The target is a scytalone dehydratase-like domain-containing protein from leotiomyceta.

Target sequence: MGSIGSMSPIGKERITFDEWLDCSGVLYEWADCYDNKNWYGLMDIIAPTLTIDYDKVNNAKFTDLPAEKYIAMMSDPLFLGDELVASQHLIGATKWEKVSDVEMVSHHQSRAAHQRFEDVRRRDVAVKGHGHGTVTTFYKKIDGQWKWAGIKTKVIWNEFDFEHVFRGAAGKE

Starting minibinder: GSSDTYEEFLRRFVESMAKEFGYTEKEVAALRDIAVKIAAHNDDYDFDELTKDLTPEERARVRAGARELRKLHKKIFLVMGSV

Co-folded model of the target and the binder:
């Protein structure tokens, strides 16, 4: 039984079923950890150092970002760590590319939906905003386990009052 | 390098602005200090203290540079939240 996944260039190995199953699981867990603010779970599935590439925002690319620094950025109480912010990171159609036996890449359609509530009772929404784009995800096999190894983003557009969802982005000026 | 950090990214942006707009060494030093504050989400930093040794004209240029740093900071956070 051969591999499953996206079409590959001539001469490259196709992603196997087990690779697809494992890496798809890692991708799901990455989004799920964000949405549940499960930062310990996220640390368990990411590689020790990461490649992060933010859609050519003034060449904002980090080639060896320590996992701890990434978690600190994501879990910031003025960002996704804000307990008043609810999110859903939707993973759409996904294309897979096998780089090697230990390196994988996926490309998926993305929608990141958000609401920030007025207070901890979560009855009233203060602000709503969503991001739309595509995501390239990098994976590395480390000690026999596939790990989330980074991301390259491409934002297409943002919707509603997205600029005010995260209090860290709303700063002065 | 041993680590690419968000603070280092903002400092590199300051160097880029310095080359493009001709900031003096004193102006660049003030902007680097501001970049450290912005990277730490410190919205309460004391601009007057960080620019106390600058002329009014230099302070105006640093204030414009600080606005560009905040725009970049906002874009990065919004990109982080878009995916």
């Amino acid at each position: 039984m051969g591999s499953i996944g996206s079409m590959s260039p001539i001469g490259k190995e196709r992603i196997t079923f087990d690779e697809w199953l494992d890496c798809s699981g890692v991708l799901y867990e990455w989004a799920d950890c964000y949405d549940n603010k499960n930062w310990y779970g996220l640390m368990d599935i990411i590689a020790p150092t990461l490649t992060i590439d933010y859609d050519k925002v003034n060449n904002a690319k980090f080639t060896d970002l320590p996992a701890e620094k990434y978690i600190a950025m994501m879990s910031d109480p003025l960002f996704l760590g804000d307990e008043l912010v609810a999110s859903q990171h939707l993973i759409g159609a996904t294309k897979w590319e096998k780089v090697s036996d230990v390196e994988m890449v996926s490309h998926h359609q993305s929608r990141a939906a958000h609401q920030r509530f007025e207070d901890v009772r979560r009855r009233d929404v203060a602000v709503k905003g969503h991001g739309h784009g595509t995501v390239t995800t990098f994976y590395k096999k480390i000690d026999g386990q596939w790990k989330w190894a980074g991301i390259k983003t491409k934002v297409i557009w943002n919707e509603f009052d997205f600029e005010h969802v995260f209090r860290g982005a709303a700063g002065k000026e | 390098g041993s680590s690419d950090t968000y603070e280092e990214f903002l400092r590199r942006f300051v160097e880029s602005m310095a080359k493009e707009f001709g900031y003096t060494e004193k102006e660049v030093a003030a902007l680097r200090d501001i970049a450290v504050k912005i990277a730490a989400h410190n919205d309460d930093y004391d601009f007057d203290e960080l620019t106390k040794d600058l002329t009014p004209e230099e302070r105006a240029r640093v204030r414009a540079g600080a606005r560009e740093l905040r725009k970049l900071h906002k874009k990065i956070f919004l990109v982080m939240g878009s995916v």

All structures and binding outcomes here are computed predictions, and none has been measured.

Q: Should p.Val79Ala be avoided in the binder?

A: Not necessarily; it is predicted to be neutral. Val79, in the binder's fourth helix, rests against target Tyr54, Val57 and Val155, whereas the smaller alanine reaches only Tyr54. Binder Thr5 picks up target Lys69, which may offset the loss. The starting design remains the running best.

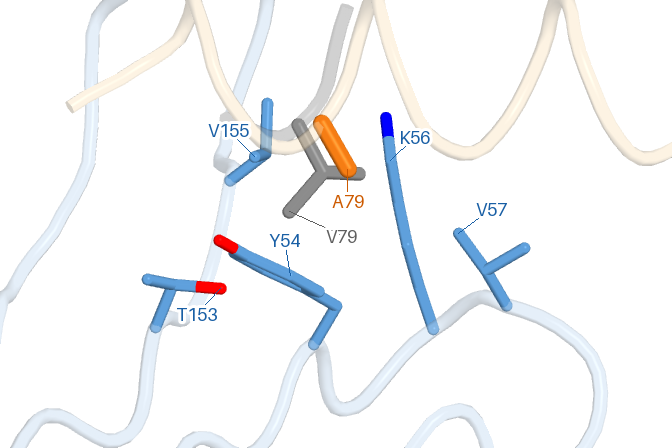
The p.Val79Ala edit, with the old side chain gray, the new one orange, and target residues including Tyr54, Val57 and Val155 blue. Dashes in these pictures mark polar contacts in a single prediction; the text goes by what most predictions agree on, which may be fewer bonds.

Q: Is binding impaired by p.Asp44Glu/p.Val83Leu?

A: No, predicted binding is preserved. At the binder's tail, leucine keeps valine's contacts with target Val135 and Thr153 and extends to Ser110, His132, Gly133 and Val155. Neither acid at binder loop position 44 holds a steady contact. There seems to be room for a larger tail residue, but the pair brings no gain and is not kept.

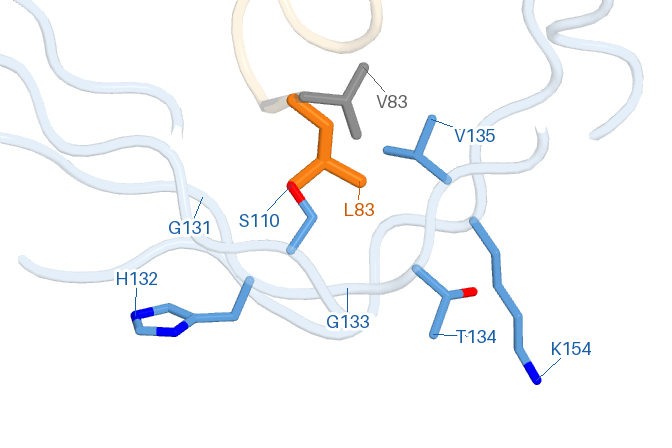
The p.Val83Leu edit near target Ser110, His132, Gly133 and Val135.

Q: Can the p.Tyr45Glu/p.Lys74Glu design out-bind the running best?

A: No, it is predicted to fall short, and is dropped. Binder Lys74, in helix 4, originally lies against target Ala169, while binder loop residue Tyr45 has no lasting partner. The edited binder cannot be placed reliably on the target. Added negative charge near target Glu163 may be unwelcome, though losing the tyrosine could also unsettle the binder's fold.

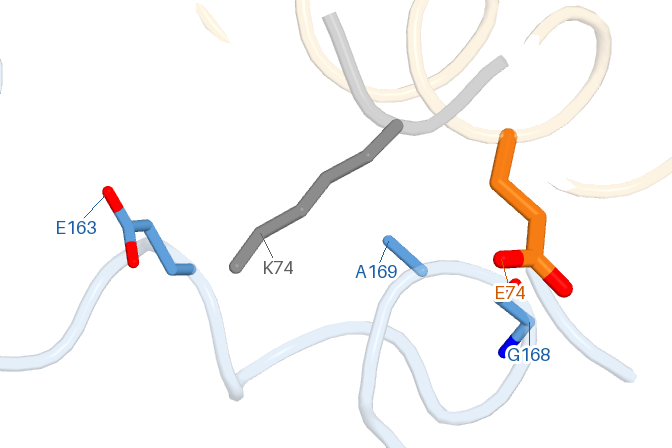
The p.Lys74Glu edit beside target Glu163, Gly168 and Ala169.

Q: What is the effect of p.Arg70Leu/p.Phe77Trp on binding?

A: Neutral: computed binding is essentially unaltered. In helix 4, binder Arg70 only grazes target Lys172, and its replacement meets Glu173. Tryptophan at binder position 77 keeps target Gly168 but trades Phe79 and Ala169 for Asp76 and Leu78. Binder Asp44 also gains a salt bridge to target Lys172. The changes appear to balance out, and neither edit is carried forward.

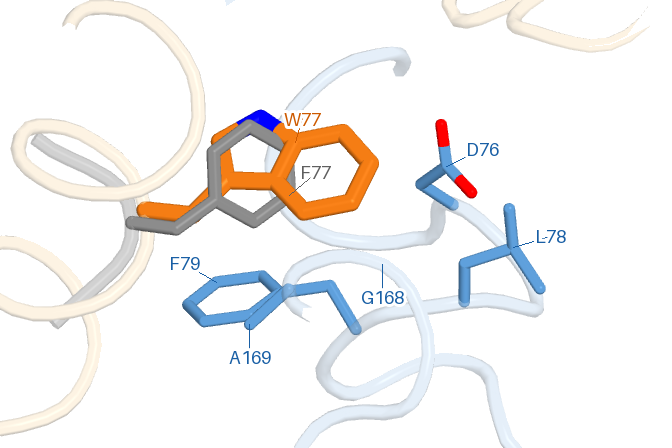
The p.Phe77Trp edit among target Asp76, Leu78, Phe79, Gly168 and Ala169.

Q: Does the binder bind the target better with p.Arg67Thr/p.Met80Trp?

A: No, it is predicted to bind worse, so the start stays. Both sites are in helix 4, where Arg67 touches target Glu173 and Met80 nestles among target Tyr54, Met73, Met74 and Phe79. No trustworthy bound arrangement emerges after the edits. A rigid, bulky tryptophan may not fit where flexible methionine does, but its effect cannot be separated from the loss of arginine.

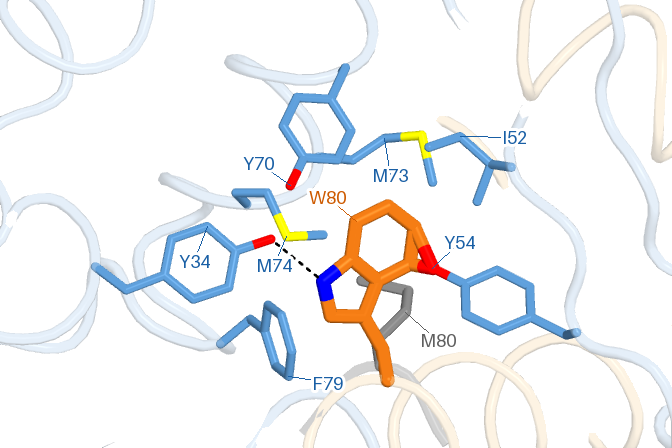
The p.Met80Trp edit with target Tyr54, Met73, Met74 and Phe79.

Q: Does the p.Leu78Glu/p.Gly81His design gain or lose affinity?

A: Neither; modelled affinity is conserved. Binder Leu78, in helix 4, contacts target Phe162, Glu163 and Ala169, and glutamate retains only Phe162. Nearby Gly81 hardly reaches the target, whereas histidine meets target Met74, Phe79, Leu80 and Phe166 and makes a backbone hydrogen bond with His114. Binder Met80 loses target Phe79. Gains at one site may cancel losses at the other, and the pair is set aside.

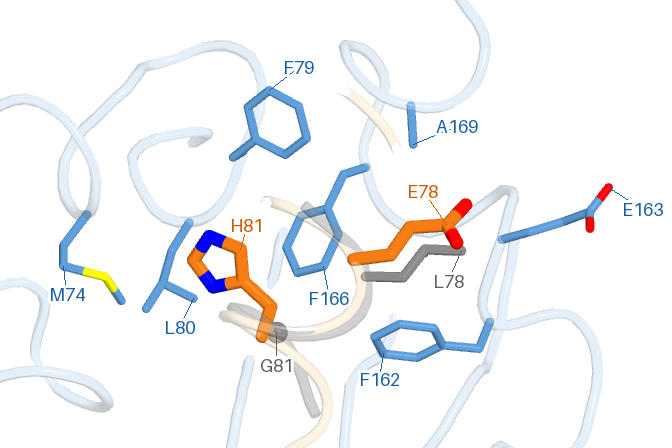
The p.Leu78Glu/p.Gly81His edits near target Met74, Phe79, Phe162 and Phe166.

Q: Should p.Phe13Asn/p.Phe77Trp be avoided?

A: No, it greatly boosts predicted binding and becomes the running best. In helix 1, binder Phe13 merely brushes target Asn58, while asparagine hydrogen-bonds to it, a plausible match for a polar spot. Binder Trp77 now sits against target Met73 and Phe79. In the binder's loop, His41 switches its hydrogen bond from target Asp76 to the Gly168 backbone, and binder Asp43 reaches target Gly171. The same tryptophan brought no gain alongside p.Arg70Leu, which points toward Asn13 or the combination, though neither edit is tested alone.

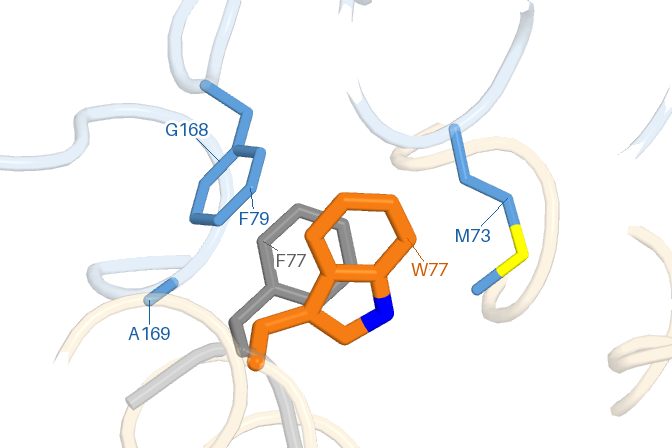
The p.Phe77Trp edit with target Met73, Phe79, Gly168 and Ala169.

Q: Is binding impaired by p.Trp77Glu/p.Ser82Ala?

A: Yes, predicted binding is severely impaired, and the pair is rejected. In the running best, binder Trp77 covers target Met73 and Phe79. Binder Ser82, at the end of helix 4, touches target Val155 and Phe162 and hydrogen-bonds to Asn158. The new design has no dependable placement. Putting a charge on a greasy patch and removing a bonding hydroxyl could both contribute.

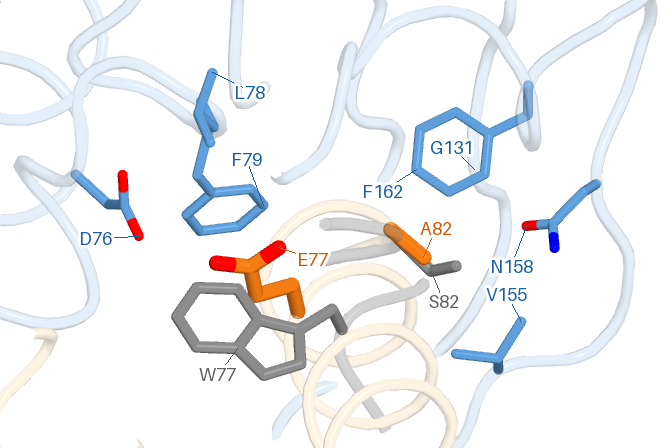
The p.Trp77Glu/p.Ser82Ala edits near target Phe79, Val155, Asn158 and Phe162.

Q: Can the p.Trp77Ile design out-bind the running best?

A: No, the prediction is a tie, so Trp77 stays. Isoleucine keeps target Phe79 and exchanges Met73 for Phe166, Gly168 and Ala169, while binder His41 lets go of target Gly168. This single edit suggests that a branched hydrophobic side chain can serve as well here as an aromatic one.

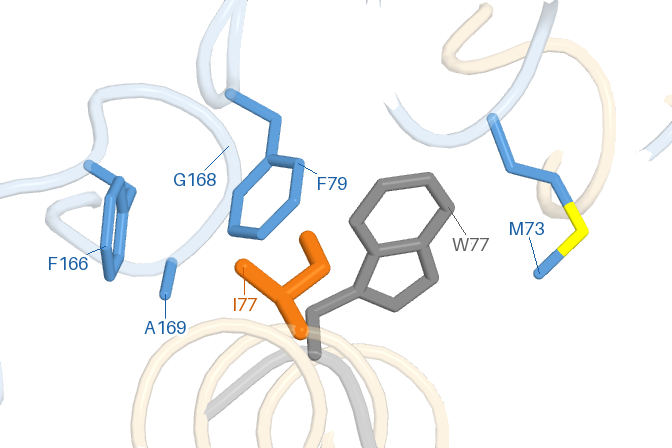
The p.Trp77Ile edit among target Met73, Phe79, Phe166, Gly168 and Ala169.

Q: How does p.Arg70Glu/p.Gly81Lys affect binding?

A: Very unfavorably: computed binding suffers heavily, and neither edit is kept. Binder Arg70 now lies along target Lys172 and hydrogen-bonds to its backbone, while binder Gly81 skims a largely hydrophobic site including target Phe79, Phe162 and Phe166. The edited complex is too uncertain to read. Histidine was accommodated at position 81 earlier, so burying lysine's charge seems a likelier problem than size alone. Losing the arginine may also matter.

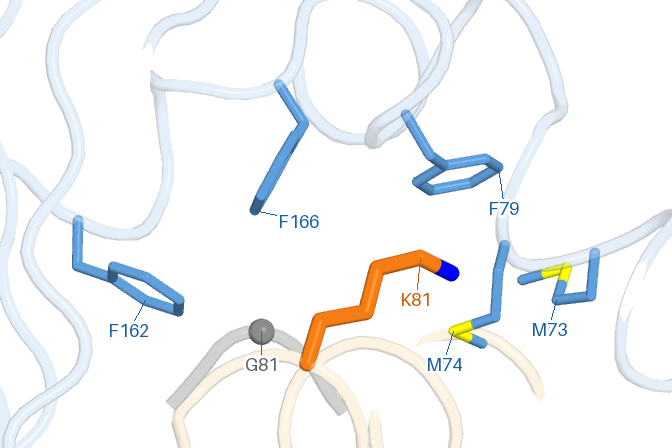
The p.Gly81Lys edit beside target Phe79, Phe162 and Phe166.

Q: Does the binder bind better with p.Asp44Gly/p.Trp77Phe?

A: No, it is expected to bind far worse, and the running best stands. Glycine removes the salt bridge that binder Asp44 now makes with target Lys172, and it may loosen the loop. Phenylalanine keeps target Phe79 but swaps Met73 for Asp76 and Ala169. Binder His41 also returns its hydrogen bond to target Asp76. Either edit, or both, could be responsible.

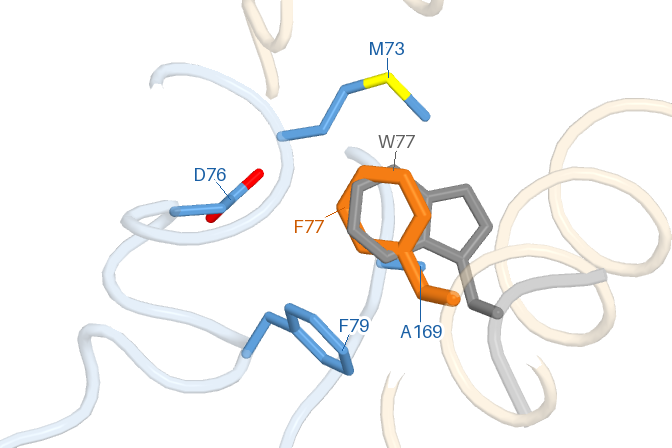
The p.Trp77Phe edit with target Met73, Asp76, Phe79 and Ala169.

Q: Does p.Ser3Ile/p.His41Met gain or lose affinity compared with the running best?

A: It loses a great deal of predicted affinity and is discarded. In helix 1, isoleucine keeps serine's contact with target Phe62, adding Lys61 and a backbone hydrogen bond with Thr63. Binder His41 touches target Asp76 and Leu78 and bonds to the Gly168 backbone, but methionine lacks that polar ring and meets only target Met73. Binder Asp43 and Arg70 lose contacts too, so disruption around the loop plausibly outweighs the additions.

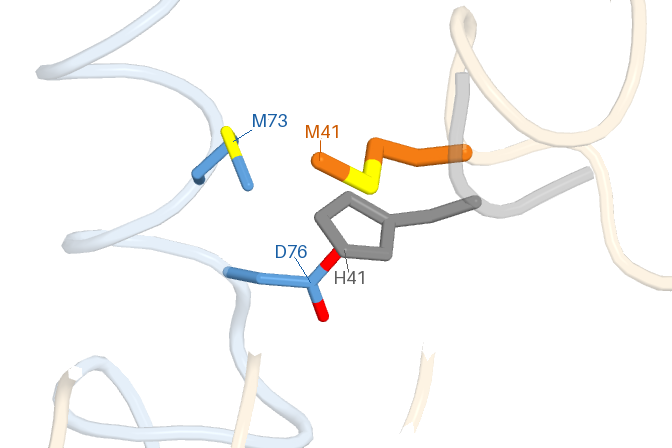
The p.His41Met edit near target Met73 and Asp76, with the old binder laid onto the new pose.

Q: Should p.Ile76Leu be avoided?

A: No, it strongly boosts modelled binding and joins the running best. Binder Ile76, in helix 4, contacts target Tyr54, Val57 and Ala60, and leucine keeps just Tyr54 and Val57, so local contacts do not explain the gain. Moving the side chain's branch point may suit the helix and let the binder settle differently. Consistent with a shift, binder Ser2 reaches target Ala72 and binder Thr5 meets target Phe62 and Met73, although binder Asn13 loses a hydrogen bond to target Asn58.

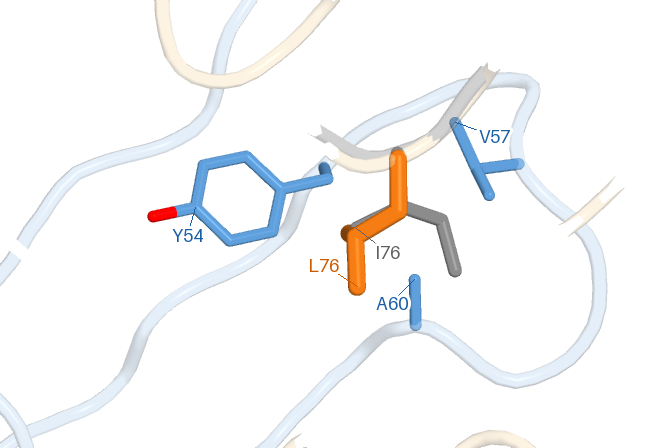
The p.Ile76Leu edit beside target Tyr54, Val57 and Ala60.

Q: Is binding impaired by p.Arg12Lys/p.Val79Ala?

A: No, it is predicted to hold steady, leaving the running best unchanged. In helix 1, lysine still touches target Asn59 but gives up arginine's contact with Phe62 and its hydrogen bonds to the Asn59 and Lys61 backbones. Binder Ala79 again retains only target Tyr54. These lost contacts appear to be dispensable.

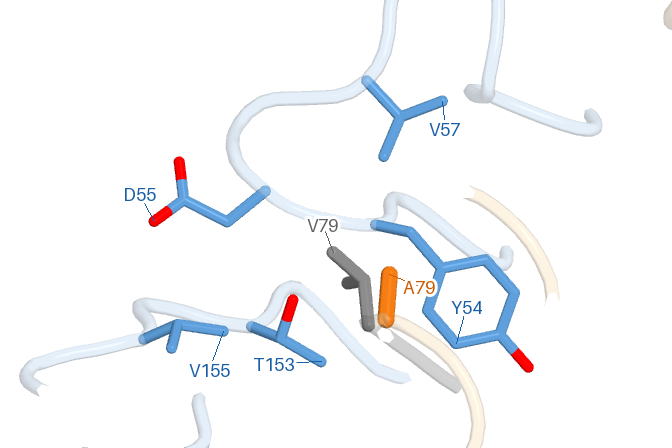
The p.Val79Ala edit near target Tyr54, Val57 and Val155.

Q: Can the p.Tyr6Phe/p.Trp77Ile design out-bind the running best?

A: Yes, it is predicted to, and both edits are kept. Binder position 6, in helix 1, contacts target Met73 with or without its hydroxyl. Isoleucine at binder position 77 retains target Phe79, Gly168 and Ala169, leaves Asp76 and Leu78, and adds Phe166. Binder His41 now bonds to target Asp76, and binder Arg70 takes over the target Gly168 backbone. Since p.Trp77Ile alone was neutral earlier, the gain may come from Phe6, the pairing, or the new setting with Leu76.

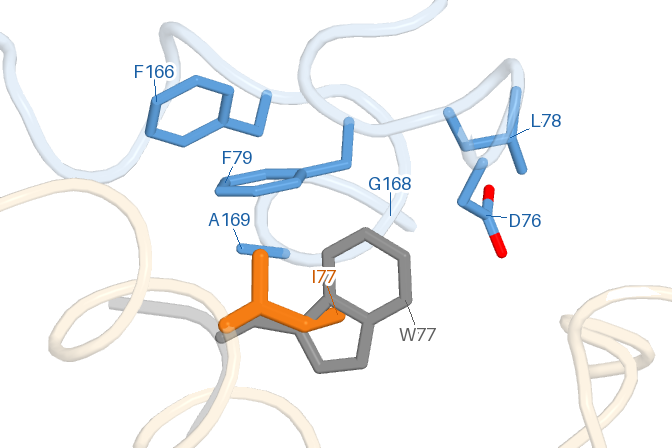
The p.Trp77Ile edit among target Asp76, Leu78, Phe79, Phe166, Gly168 and Ala169.

The best design overall carries p.Tyr6Phe/p.Phe13Asn/p.Ile76Leu/p.Phe77Ile and is predicted to bind far better than the start.

Final sequence: GSSDTFEEFLRRNVESMAKEFGYTEKEVAALRDIAVKIAAHNDDYDFDELTKDLTPEERARVRAGARELRKLHKKLILVMGSV

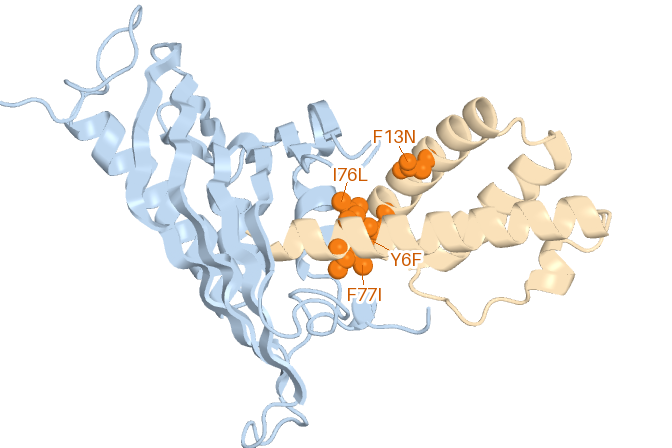
The whole final complex, with the target pale blue, the binder pale orange and side chains that differ from the start as orange spheres.

The predictions favor a binder whose fourth helix presents a hydrophobic surface. The clearest preference is leucine over isoleucine at position 76, against target Tyr54 and Val57. Isoleucine or tryptophan suits position 77 beside target Phe79, and flexible Met80 fits among target Tyr54, Met73 and Met74. Positions 79 and 83 appear more forgiving of size.

Around that core, the favored design places binder Phe6 on target Met73 and uses polar side chains for polar partners: Asn13 for target Asn58 and Asn59, His41 for target Asp76, Lys74 for target Glu163 and Glu173, and Ser82 for target Asn158.

The predictions argue against glutamate at binder positions 45, 70, 74 or 77, tryptophan at 80, lysine at 81, glycine at 44, and removing the hydrogen-bonding groups of His41 or Ser82. Each of these cautions comes from a paired edit, so the individual culprit remains uncertain.